A minibinder for an AP complex sigma subunit

The target was AP complex subunit sigma from Sarcocystidae, possibly a single domain of it.

Target sequence: MIRFVLLLNRQGKTRLSRWYEGGLSDQEKWKVESGIHAAVLQRQRRWANILDFRSYHLVYRQYAGLVFVVCIDSTENDLAVYEGIQLFVELLDKYFGTVCELDIIFHVDKVYFLLDQFIQAGEIVQTSPKLIVSRAKRLDGLD

Starting binder: NEEEDELELQRFKAKYLAIRRRLRRGGKSPAERAELLQMLRDLVQEYERFVDEAEERRRRRRAAQ

The predicted pose of the binder on its target:
């Protein structure tokens, strides 16, 4: 399963954090996230996008000024998650029209909604960006 | 002060929304669209600079206490 998803900027600030497993306090999660920031942001771009940090197996990709980090357990496939990150970015691009960090900052609730349509209970449940975006835009019309 | 920072943040949000509204409207050439996207990238840089300066001002006030 996917244990958690983080979206970081290049300065080490968390823009989004979704944990699918319980058992950690907000303070404990923040400490883990801070360690991951340091570990991921220090890596060279040419290195593999897979990293073990303590007990956490991480798959990450960088897009523009953002770093997408996904933690998985041993039952999950690295390559599937690596491609899943790109699919989520394509989803954001389709919804926002060439996504940028300000879209995340000013519409964080919508980004969480889109993520929750893509991943549920630590599993990728929908792989069609068009279907997710259509649902999100229909709900925009109700507000 | 924090009140002035909040007003400036609202001005950034207003600029962001105005650019996004223009991008949603039809009838734009690829060049016009690229210009609007460049304006968003420039606004991201301005926002980052503002946030860094605002954090520096807060640190200076804490140090003075």
């Amino acid at each position: 399963m996917i244990r958690f998803v983080l979206l970081l900027n290049r300065q080490g600030k968390t823009r989004l954090s979704r944990w699918y497993e319980g058992g950690l306090s907000d303070q404990e999660k923040w400490k883990v996230e801070s360690g991951i920031h340091a570990a991921v942001l220090q890596r060279q771009r040419r290195w593999a996008n897979i990293l073990d940090f303590r007990s956490y197996h991480l798959v990450y990709r960088q897009y523009a000024g953002l770093v997408f980090v996904v933690c998985i357990d041993s039952t999950e496939n690295d390559l599937a998650v690596y491609e899943g990150i790109q699919l989520f970015v394509e989803l954001l691009d389709k919804y926002f029209g060439t996504v940028c960090e300000l879209d995340i900052i000013f519409h964080v609730d919508k980004v969480y909604f889109l993520l929750d349509q893509f991943i549920q209970a630590g599993e990728i449940v929908q792989t069609s960006p068009k279907l997710i975006v259509s649902r999100a835009k229909r709900l925009d019309g109700l507000d | 002060n924090e009140e002035e920072d909040e007003l400036e943040l609202q001005r950034f949000k207003a600029k962001y929304l105005a650019i996004r509204r223009r991008l949603r409207r039809g009838g734009k050439s690829p060049a016009e669209r690229a210009e609007l996207l460049q304006m968003l990238r420039d606004l991201v840089q301005e926002y980052e600079r503002f946030v860094d300066e605002a954090e520096e001002r807060r640190r200076r006030r804490r140090a003075a206490q």

Every structure and binding outcome here came from prediction, and nothing was measured.

Trial 1. The predicted change in binding with E48N was a large increase. Glu48, on the binder's second helix, had sat close to the target's Glu101, one negative charge against another. Asn48 was neutral, and it hydrogen-bonded to both Glu101 and the target's Arg15. An amide can donate and accept hydrogen bonds, so it suits a spot with both an acid and a base nearby, and the gain probably came from trading repulsion for those bonds. This design became the incumbent, the best so far.

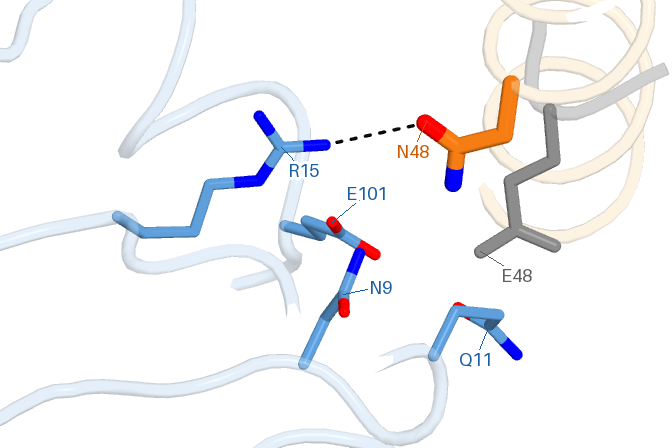
The E48N swap near the target's Arg15 and Glu101, with the old side chain in gray, the new one in orange and target residues in blue. Throughout, dashed lines are the polar contacts of just the one model drawn; the text counts only contacts that most of the models share.

Trial 2. With Y16F, the binder was predicted to grip the target far worse than the incumbent did. Tyr16, on the first helix, had rested against the target's Leu102, Asp103, Phe106 and His107, and had hydrogen-bonded to Asp103 and His107. Phe16 still lay against the first three, but both hydrogen bonds and the packing on His107 were gone. The two side chains differ only by a hydroxyl, so that small group appeared to matter a great deal. Tyr16 stayed.

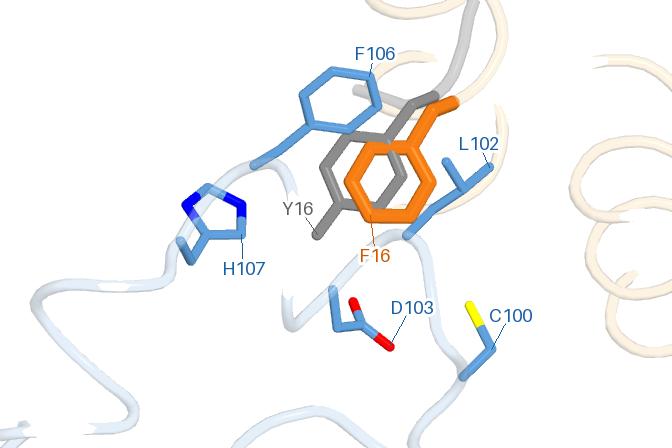
The Y16F swap beside the target's Leu102, Asp103, Phe106 and His107.

Trial 3. Our model suggested that L43F greatly hindered recognition of the target. Leu43, on the second helix, had touched the target's Leu102, and so did Phe43. The binder's Asp52 even gained a salt bridge to the target's Lys13. These contacts did not explain the loss, although a bulky, rigid ring may have fitted less well than leucine. The swap was dropped.

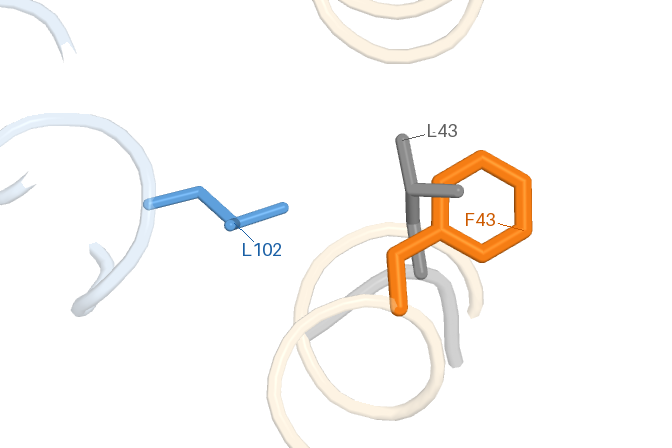
The L43F swap next to the target's Leu102.

Trial 4. Next came R20V, and predicted affinity worsened sharply. From the first helix, Arg20 had hydrogen-bonded to the backbone of the target's Phe96, Gly97 and Thr98, where a helix runs into a loop, and had formed a salt bridge with Asp103. With Val20, the binder could not be placed reliably on the target, so there were no new contacts to read. Valine has no charge, no side-chain donors and little reach, and presumably could replace none of that network. Arg20 stayed.

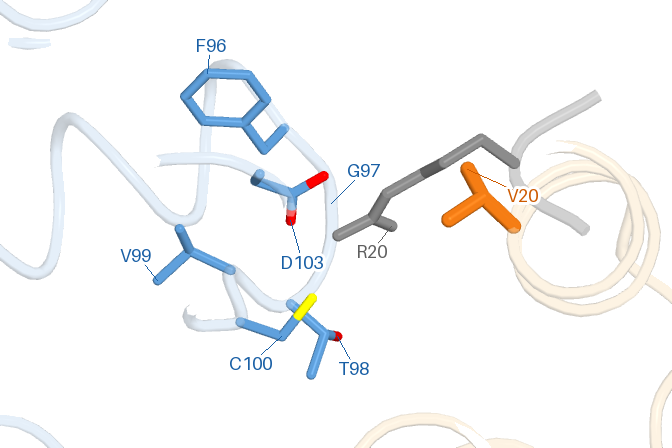
The R20V swap with the target's Phe96, Gly97, Thr98 and Asp103.

Trial 5. With Y47I, the modelled complex seemed far more loosely bound. Tyr47, on the second helix, had covered a hydrophobic patch formed by the target's Leu102, Ile105 and Phe106. The isoleucine variant gave no trustworthy docked structure. Isoleucine is hydrophobic too, but it is shorter and branches close to the backbone, so it may have been unable to span the patch as the ring did. The incumbent stood.

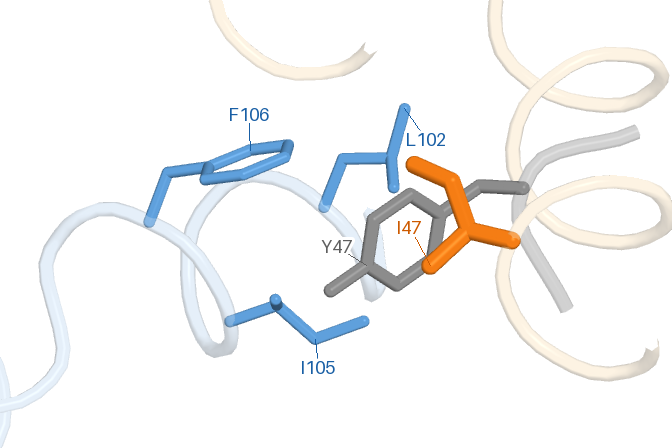
The Y47I swap beside the target's Leu102, Ile105 and Phe106.

Trial 6. For Y47L, the computed change in binding was a decrease. Leu47 kept the tyrosine's contacts with the target's Ile105 and Phe106 but no longer reached Leu102. Elsewhere, the binder's Asn48 lost its hydrogen bond to the target's Glu101, while the bridge from Asp52 to the target's Lys13 appeared. Leucine cost less than isoleucine had, yet both results suggested that this position needed the breadth of the ring. Tyr47 was retained.

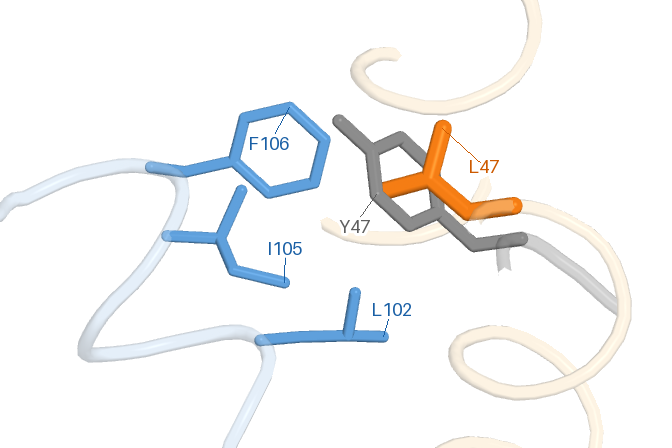
The Y47L swap beside the target's Leu102, Ile105 and Phe106.

Trial 7. With Y16N, the binder was expected to hold the target much more weakly. Where Tyr16 had combined packing with bonds to the target's Asp103 and His107, Asn16 left the binding arrangement uncertain. Asparagine can hydrogen-bond, but it is short and has no ring to lay against Leu102 and Phe106. Taken with the phenylalanine result, this suggested that the site wanted both the ring and the polar group at its tip. The swap was discarded.

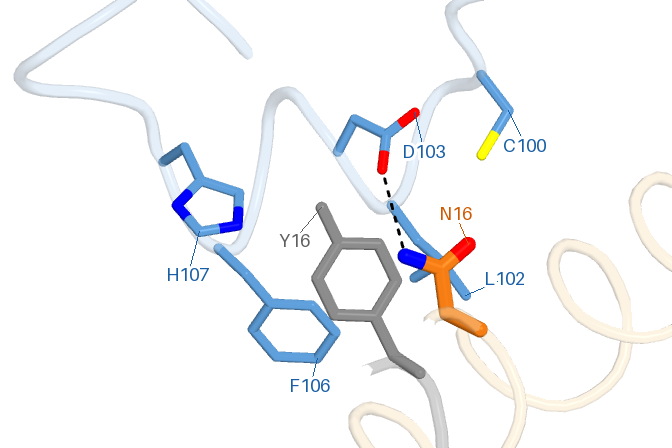
The Y16N swap with the target's Leu102, Asp103, Phe106 and His107.

Trial 8. The model suggested that V44N enhanced recognition of the target. Val44, on the second helix, had leaned on the target's Cys100, Glu101 and Leu102. Asn44 gave up Cys100, kept the other two, and added hydrogen bonds to Glu101 and to the backbone of Leu102. The bridge from the binder's Asp52 to the target's Lys13 also formed. Since that bridge had turned up in two weaker designs as well, the likelier explanation was that the amide satisfied polar groups that valine could only cover. The design with E48N/V44N became the incumbent.

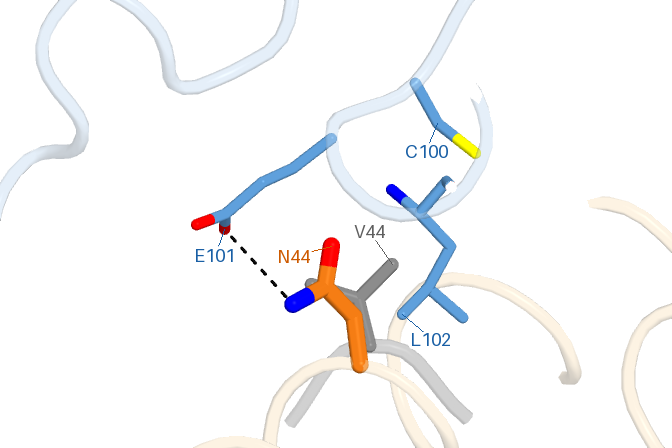
The V44N swap near the target's Cys100, Glu101 and Leu102.

Trial 9. Then came N48R, and computed affinity fell steeply. Asn48 had bonded to the target's Arg15 and Glu101. Arg48 formed a salt bridge with Glu101 and a hydrogen bond to the target's Gln11, but let go of Arg15. The binder also lost the bond from Asn44 to the Leu102 backbone, along with the bridges from Asp52 and Glu55 to the target's Lys13. Pairing a positive charge with Glu101 looked reasonable locally, but a long, charged side chain near the target's Arg15 may have unsettled the neighboring contacts. Asn48 stayed.

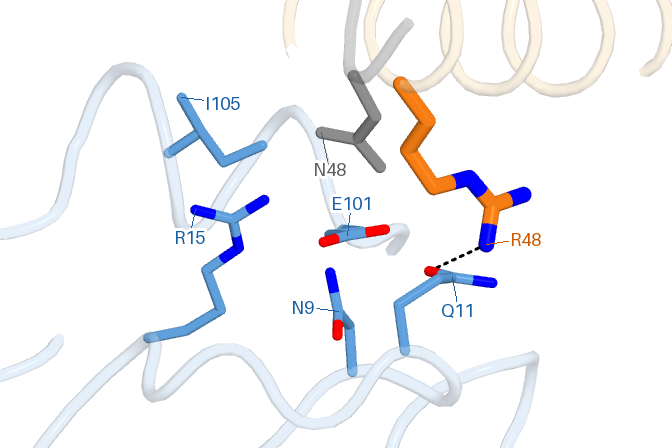
The N48R swap among the target's Gln11, Arg15 and Glu101.

Trial 10. With V51S, the predicted complex seemed about as tightly bound as before. Neither valine nor serine at this second-helix position made a lasting contact with the target, which probably explained why going from hydrophobic to polar mattered so little. The incumbent kept Val51.

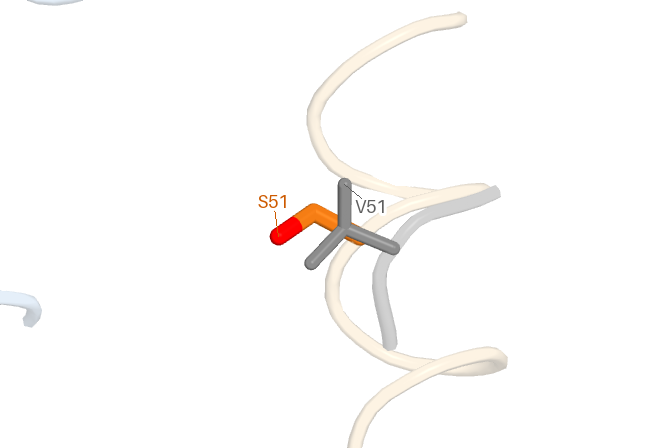
The V51S swap, with no target residue near enough to be shown.

Trial 11. For F12L, the prediction was essentially no change in binding. Phe12, on the first helix, had only grazed the target's Phe106, and Leu12 had no consistent contact at all. Unlike the rings at positions 16 and 47, this one apparently added little to the interface. The swap was not carried forward.

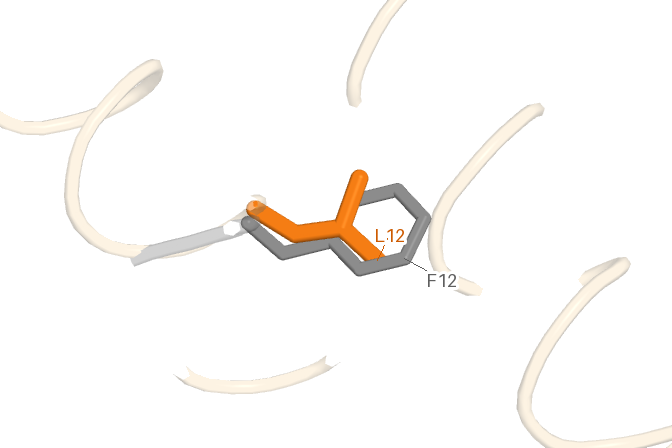
The F12L swap, with no target residue within drawing distance.

Trial 12. With N48H, the binder was predicted to grip the target less well. His48 kept the hydrogen bond to the target's Glu101 but lacked the one that Asn48 had made to Arg15, and the bridge from the binder's Asp52 to the target's Lys13 disappeared. Of the four residues seen at this position, only asparagine bonded to both Arg15 and Glu101, which may be why it fared best. The incumbent stood.

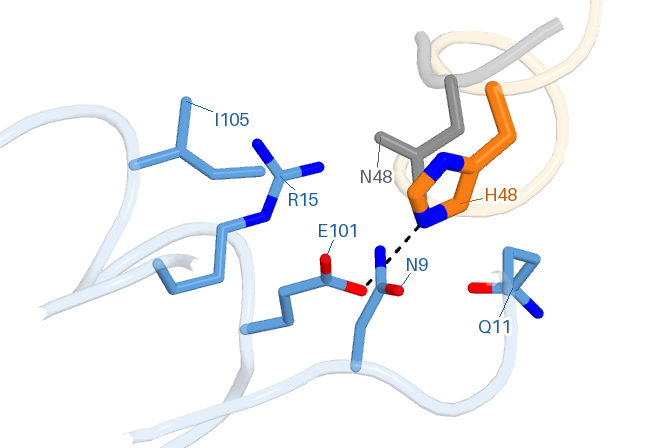
The N48H swap near the target's Arg15 and Glu101.

Trial 13. Our model suggested that L37F had little effect on recognition of the target. Leu37, on the second helix, had sat against Thr98 in the target's loop, and Phe37 did the same. Two hydrogen bonds went missing, from the binder's Arg33 to Thr98 and from Asn44 to the Leu102 backbone. Either those bonds were individually modest or the larger side chain made up for them, and the trial could not tell us which. Leu37 remained.

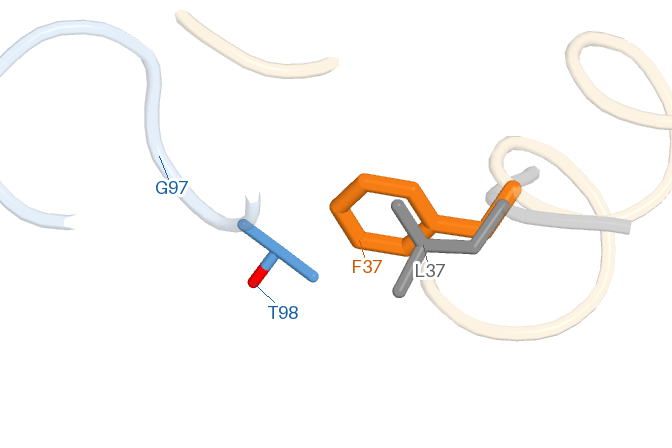
The L37F swap beside the target's Gly97 and Thr98.

Trial 14. Next was E32R, and predicted affinity was roughly maintained. The swap reversed a charge on the second helix, but neither Glu32 nor Arg32 engaged the target in any steady way. Charge seemed to matter little here, in contrast to position 48, which had charged target residues as neighbors. The incumbent was unchanged.

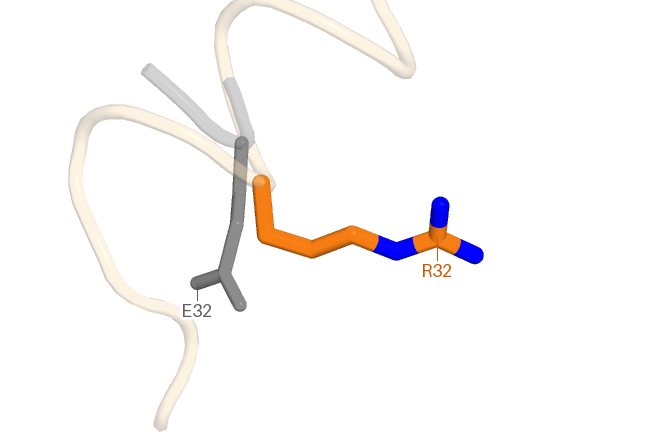
The E32R swap, with no target residue close enough to appear.

Trial 15. With R20T, the computed complex seemed much more loosely bound. Thr20 only brushed the target's Asp103, losing the arginine's salt bridge and its bonds to the backbone of Phe96, Gly97 and Thr98. The binder's Asn44 also lost its bond to the Leu102 backbone. Threonine is about the size of valine, and having a hydroxyl did not rescue it, which pointed to a need for arginine's length and its charged, multi-donor tip. Arg20 stayed.

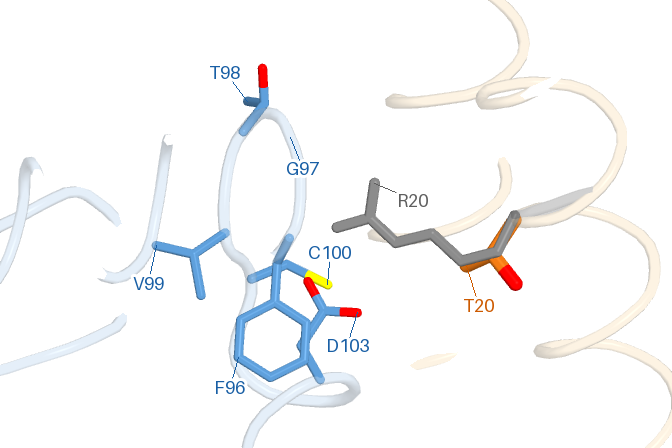
The R20T swap with the target's Phe96, Gly97, Thr98 and Asp103.

Trial 16. For R24K, the modelled change in binding was negligible. Arg24 lay about one helical turn beyond Arg20 but had no stable contact with the target, and neither did Lys24. The swap kept the charge and apparently disturbed nothing important. It was not adopted.

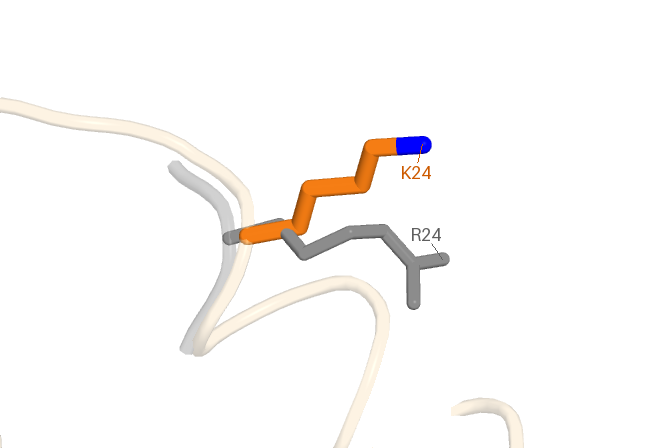
The R24K swap, with no target residue near enough to be drawn.

The best design overall was the one from trial 8, carrying E48N/V44N. It was predicted to bind far better than the starting binder, with a confidently modelled interface.

Final binder: NEEEDELELQRFKAKYLAIRRRLRRGGKSPAERAELLQMLRDLNQEYNRFVDEAEERRRRRRAAQ

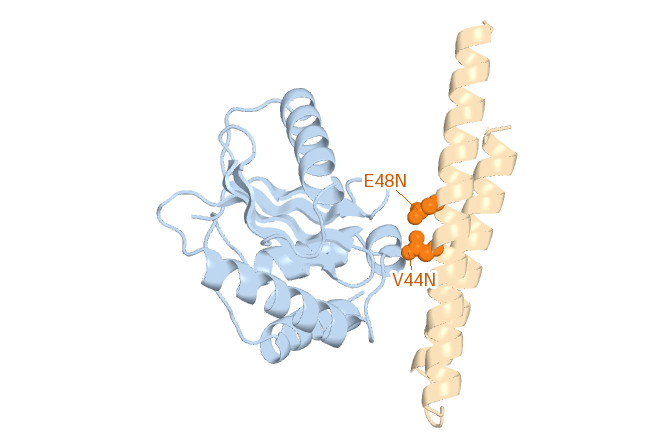
The whole final complex, with the target in pale blue, the binder in pale orange and the side chains changed from the start as orange spheres.

So what did this target want? The predictions favored three anchors on the binder. Tyr16 combined packing with hydrogen bonds to the target's Asp103 and His107. Arg20 reached both Asp103 and the backbone from Phe96 to Thr98. Tyr47 spread across the target's Leu102, Ile105 and Phe106. Beside that patch, binder position 43 did much better with leucine than with phenylalanine.

Around the target's Glu101, the predictions favored small, neutral amides, with Asn44 also bonding to the Leu102 backbone and Asn48 to Arg15. The binder's Asp52 and Glu55 paired with the target's Lys13, the binder's own Lys13 rested on Phe106, and its Arg33 bonded to Thr98, but none of these four was swapped. Binder positions 12, 24, 32, 37 and 51 each tolerated the one change tried.

The changes to avoid, on these predictions, were shortening any anchor, removing the hydroxyl of Tyr16, adding a ring at position 43, and putting a charged or bulkier side chain at position 48, even one that could form a salt bridge.